# Tuning a minibinder against the repressor ArsR

The starting design is an 87-residue minibinder with three helices. It lays the second and third against its target, the DNA-binding transcriptional repressor ArsR from Spiribacter. All structures and binding outcomes here are computed predictions rather than measurements.

Target: MGAEASALAVTLRGAEFHRIISDEGRLKMLTSLHEAGELDAEELAAALALEITETRRSLGELTASGLLAERRERFRIHYRLADGLPAWVTIALGAARH

Starting design: MSEEERRRYVERQIEELLRLQEGIIEELRRRLRDEGLSEEERRRIESILDDYEFDAEYFREAREQGTNSELALIVVQAILEDAERSQ

Structure prediction before any mutation:
């Protein structure tokens, strides 16, 4: 029951993911990170023409939801998609980039 | 593809996802009938079951409303593709 039950719990969040990506800004951040691998908030804000304060807040929310991982370097935080995401999450992001 | 054809296609994809989810829900309910479960095992299975039931209800409502949402289709197709690859 241990590992298999835990894996089932990890793969179950279709409705939550759909709710998260229904926000266009969050979707664009996720698809940009999926394509680029790793970006900081300034790069994302510039690429998506978003305000930096709002971008940082959204990235924090995505990190708290378990979708992103942070890498801290001096005064910068770099973001990438979290390790261990269900494959369907990355499949969905690949399909959504258009 | 016409709007009508797209709506029917989305409905069929959601129906397929619901069949997968309902099968998983029934299996989880079967496990909960096992008198030998520890309390920790029971709570874990109940948590997983709650998540599946929440997702199934979400997609049932989307089907009932006749959604043509591109994002909903993308999420549904991704879940189905992942399930197929995991065979």
């Amino acid at each position: 029951m241990g590992a298999e039950a835990s894996a089932l719990a990890v793969t179950l969040r279709g409705a939550e993911f759909h709710r998260i990506i229904s926000d266009e800004g969050r979707l664009k951040m996720l698809t940009s990170l999926h394509e680029a691998g790793e970006l900081d908030a300034e790069e994302l804000a510039a690429a998506l023409a978003l305000e930096i304060t709002e971008t940082r807040r959204s990235l924090g929310e995505l990190t708290a939801s378990g979708l992103l991982a942070e890498r801290r370097e001096r005064f910068r935080i770099h973001y990438r998609l979290a390790d261990g995401l269900p494959a369907w999450v990355t499949i969905a992001l690949g399909a959504a980039r258009h | 593809m016409s709007e009508e054809e797209r709506r029917r296609y989305v409905e069929r994809q959601i129906e397929e996802l619901l069949r997968l989810q309902e099968g998983i829900i029934e299996e989880l309910r079967r496990r909960l009938r096992d008198e030998g479960l520890s309390e920790e095992e029971r709570r874990r299975i109940e948590s997983i079951l709650d998540d599946y039931e929440f997702d199934a209800e979400y997609f049932r409502e989307a089907r009932e409303q006749g959604t043509n949402s591109e994002l909903a289709l993308i999420v549904v197709q991704a879940i189905l593709e992942d399930a197929e690859r995991s065979q």

On binder helix 2, D55 hydrogen-bonds to the backbone of target G14 and A15, and Y58 to target H18. Helix 3 supplies a mostly hydrophobic face: V75 rests on target F17 and H18, and A78 on target W88, I91 and A92.

Each candidate is made from the best design so far, called the parent, and compared with it. Target residues are labelled as such, and all others are the binder's.

## D to A at position 82

D82, on helix 3, lies against target A87 and W88 and hydrogen-bonds to the latter's backbone. With alanine, predicted affinity increases, and this candidate becomes the parent.

A82 keeps both neighbours without the hydrogen bond, while R85 gains contact with target I91. A small nonpolar group probably suits this hydrophobic patch better than a charge does.

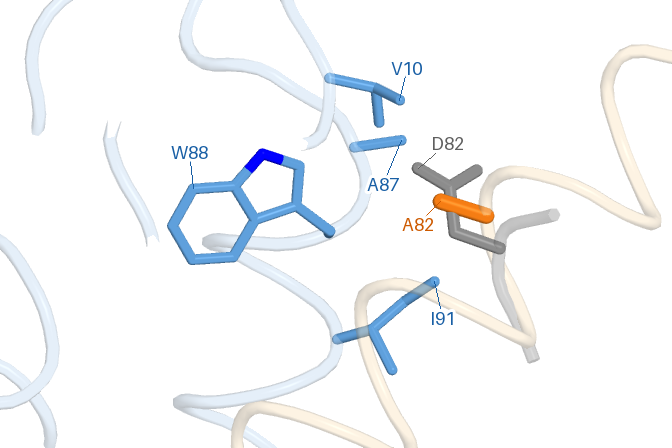
D to A at position 82, with the old side chain gray, the new one orange, and target V10, A87, W88 and I91 blue. Here and below, any dashes link polar atoms that lie close in one sampled model; the text goes by what most predictions agree on, which may be fewer bonds.

## V to Y at position 75

V75 sits mid-interface on helix 3, against target F17 and H18. The modelled interaction gets far weaker, and no reliable pose emerges. Tyrosine's ring is likely too big for the space valine fills.

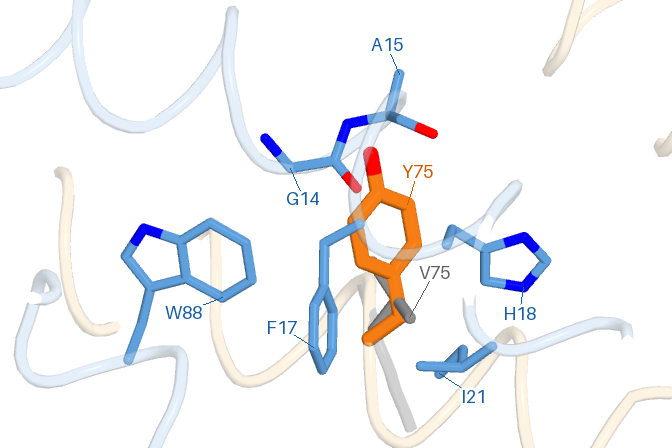
V to Y at position 75, among target F17, H18, I21 and W88.

## L to F at position 17

L17 belongs to helix 1 and makes no lasting contact with the target. Predicted affinity decreases. Phenylalanine makes none either, so the contacts leave the loss unexplained.

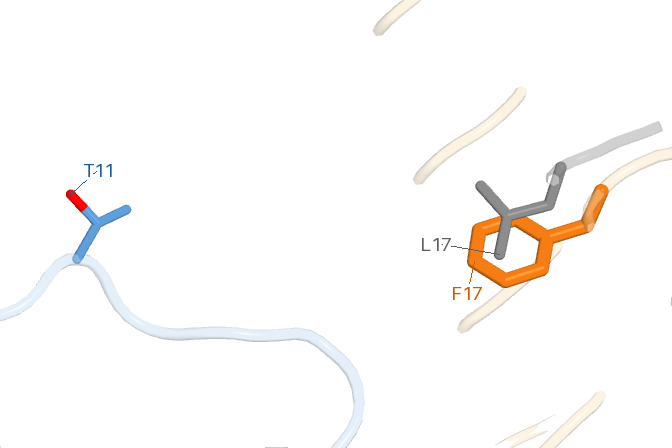
L to F at position 17, shown with target T11.

## R to M at position 31, D to E at position 55, R to H at position 85

R31 on helix 1 grazes target L8, D55 bonds to the backbone of target G14 and A15, and R85 on helix 3 leans on target I91. Together, the changes cut predicted affinity sharply.

The binder can no longer be placed with confidence. Glutamate's extra length may spoil the backbone hydrogen bonds, but any of the three changes could contribute.

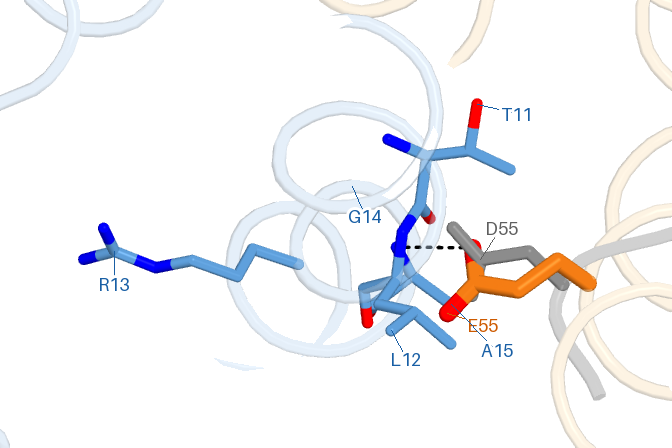
D to E at position 55, beside target R13, G14 and A15.

## D to F at position 55

This time D55, the partner of the target's G14 and A15 backbone, changes alone. The result is a much weaker modelled interaction, without a dependable pose. Phenylalanine adds bulk and cannot replace aspartate's hydrogen bonds, which suggests that a short acceptor anchors helix 2 here.

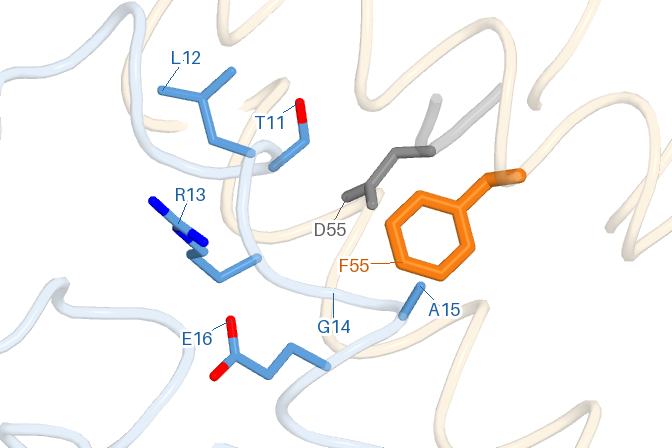
D to F at position 55, laid onto the parent's pose near target R13, G14 and A15.

## D to H at position 51

D51, on helix 2, only brushes target R13 in the parent. Histidine makes the modelled interaction weaker.

H51 settles against target T11 and R13, while A82 loses contact with target A87. A negative charge near the arginine may be worth more than the added packing.

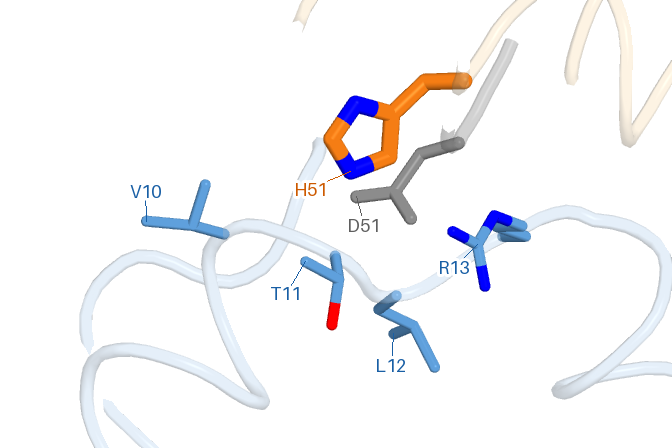
D to H at position 51, next to target T11 and R13.

## E to R at position 70, E to I at position 81

E70, in the loop before helix 3, has no regular partner on the target, while E81 lies against target I91. Predicted affinity increases, and both changes carry forward.

The pose shifts. R70 hydrogen-bonds to the backbone of target A96 and H98, I81 retains the contact with target I91, and R85 loses it. The new bonds could explain the gain, as could a greasier partner for target I91; this candidate cannot separate them.

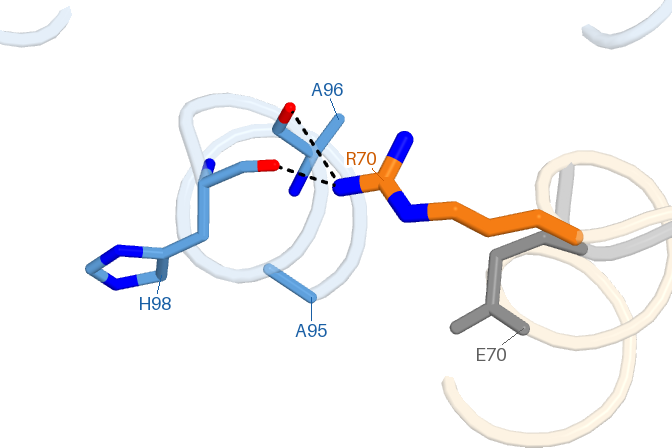
E to R at position 70, with target A95, A96 and H98.

## F to Y at position 54

F54, on helix 2, rests against target R13 and A15. Predicted affinity is essentially unchanged, so the parent stays.

Y54 keeps target A15 and trades contact with target R13 for a hydrogen bond to target R19. Gain and loss may roughly cancel.

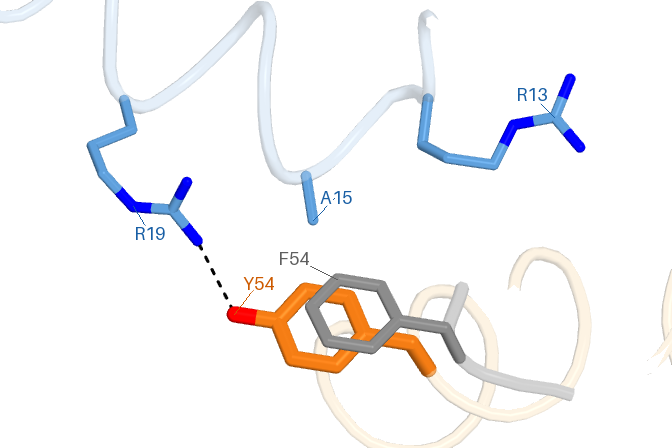
F to Y at position 54, among target R13, A15 and R19.

## Y to E at position 9

Y9 sits on helix 1, with no consistent target contact. The modelled interaction gets much weaker.

E9 also stays off the target, and Y58 and F59 actually gain packing against target H18, so the contacts do not explain the drop. The tyrosine may support the binder's own fold.

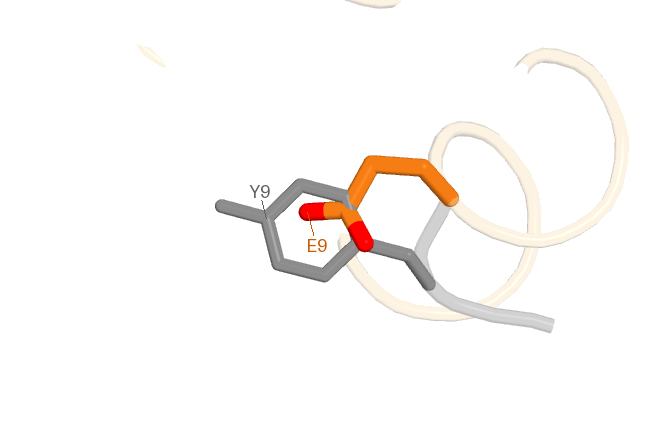
Y to E at position 9, with no target residue close enough to draw.

## A to G at position 72

A72, early in helix 3, tucks against target H18. Predicted affinity decreases steeply.

Glycine hardly reaches that histidine, the pose moves, and D55 loses its bond to the backbone of target A15. Removing the methyl group probably costs both packing and helix stability.

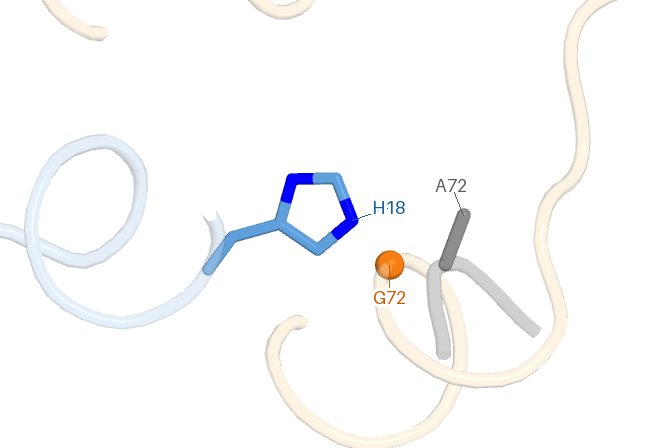
A to G at position 72, beside target H18.

## Y to E at position 9, T to I at position 67

Neither Y9 nor the loop residue T67 holds a contact with the target. The pair of changes weakens the modelled interaction.

Both replacements remain off the interface. Elsewhere, L71 picks up target L27 and D51 loses target R13. The setback is milder than with E9 alone, for reasons the contacts do not make clear.

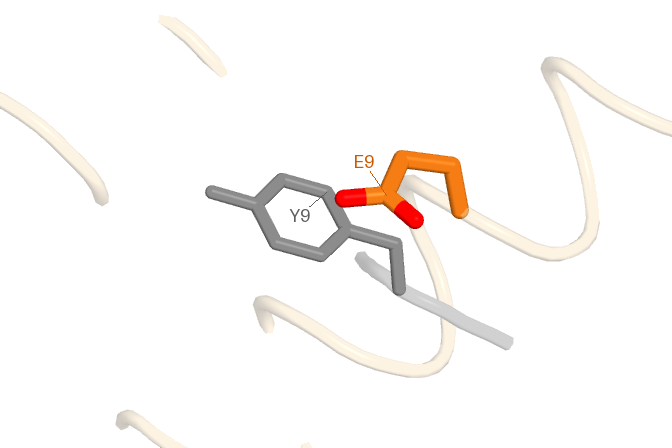
Y to E at position 9, with no target residue within drawing range.

## S to Y at position 47

S47, on helix 2, lightly touches target V10. With tyrosine, predicted affinity decreases.

The larger side chain finds no stable partner, and D51 loses its packing against target R13. The ring may disturb how this stretch of helix sits.

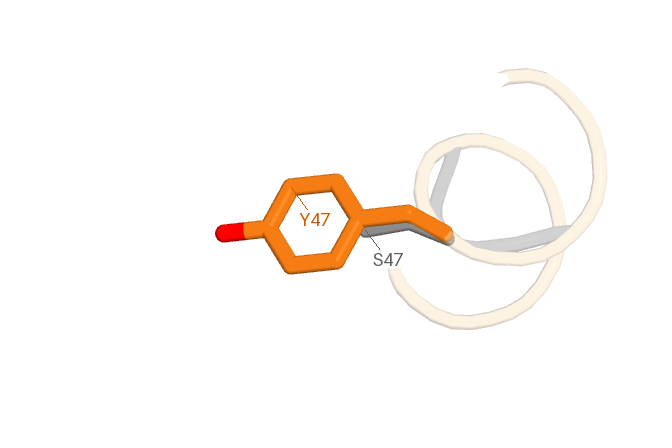
S to Y at position 47, with the old binder laid onto the new pose and no target residue near enough to draw.

## A to M at position 78

A78 nestles among target W88, I91 and A92. The modelled interaction becomes far weaker, leaving no convincing pose. The helices probably approach too closely here to admit methionine.

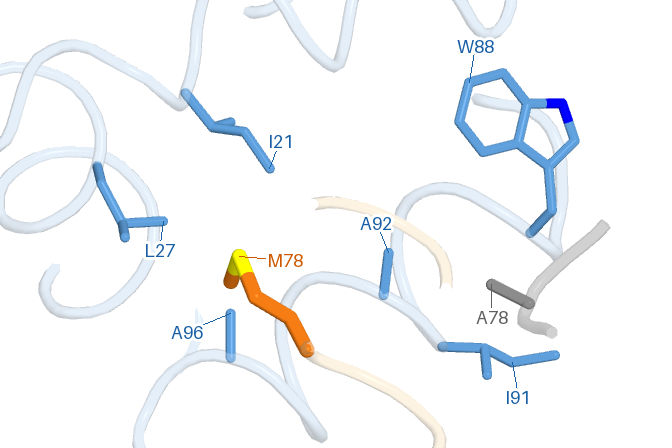
A to M at position 78, laid onto the parent's pose among target W88, I91 and A92.

## I to A at position 48, F to Y at position 54, S to D at position 69

In this parent, I48 on helix 2 has no persistent target contact, F54 lies on target R13 and A15, and the loop residue S69 skims target H18. Predicted affinity increases, making this the new parent.

D69 hydrogen-bonds to target H18 and Y54 to target R19, while L71 gains target L27. A48 makes no regular contact. Since Y54 alone is neutral, the gain presumably needs another of the changes. The D69 bond is a plausible source, but it is not tested alone.

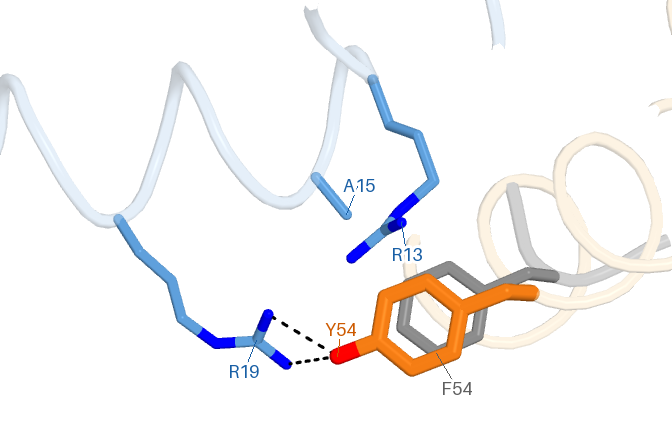
F to Y at position 54, shown with target R13, A15 and R19.

## L to A at position 71

L71, at the start of helix 3, touches target I21 and L27. The modelled interaction gets stronger, and the change is kept.

A71 touches only target I21, but I74 and V75 now reach that residue too, as I74 gives up target A95. The smaller side chain may let the helix settle closer.

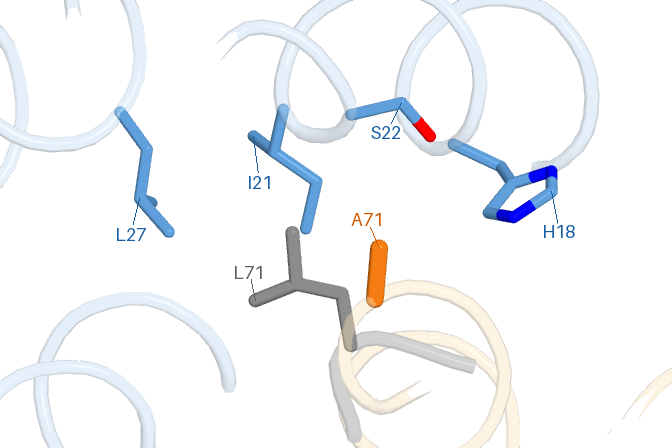
L to A at position 71, near target H18, I21, S22 and L27.

## T to I at position 67

T67, still without a firm target contact in its loop, now changes alone. Predicted affinity holds about level, and the parent stays. Isoleucine does not engage the target either, which fits a tolerant position.

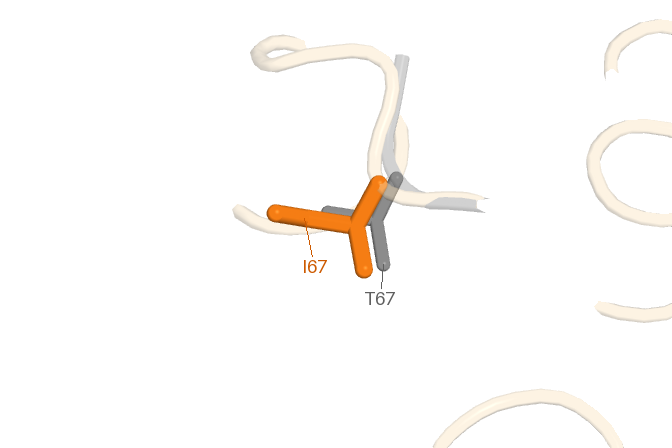
T to I at position 67, with no target residue close enough to show.

## What this target wants

The best design comes from the L to A change at position 71, and carries A48, Y54, D69, R70, A71, I81 and A82. Its predicted affinity is far higher than the starting design's, and its interface is confidently modelled.

Best design: MSEEERRRYVERQIEELLRLQEGIIEELRRRLRDEGLSEEERRRIESALDDYEYDAEYFREAREQGTNDRAALIVVQAILIAAERSQ

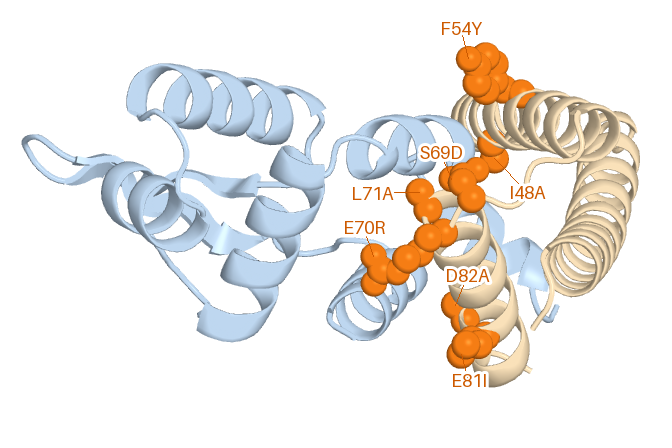
The whole final complex, with the target pale blue, the binder pale orange, and side chains that differ from the start as orange spheres.

The predictions favor a low, nonpolar face on helix 3. A71, I74 and V75 gather around target I21, and A72 and V75 meet target H18. Farther along, A78, I79, I81 and A82 cover the patch around target W88 and I91. Small side chains suit positions 71, 78 and 82, but glycine at 72 goes too far.

Beside that face, they favor well-placed polar groups. D55 bonds to the backbone of target G14 and A15, D51 forms a salt bridge with target R13, Y58 and D69 bond to target H18, and R70 reaches the backbone of target A96 and H98. D69 and R70 arrive alongside other changes, so their individual worth is uncertain. Position 54 accepts phenylalanine or tyrosine.

The predictions disfavor bulk at 47, 75 and 78, a return to aspartate at 82, and loss of the aspartates at 51 and 55. They also favor keeping Y9 and L17, where changes lower predicted affinity even without steady contact with the target.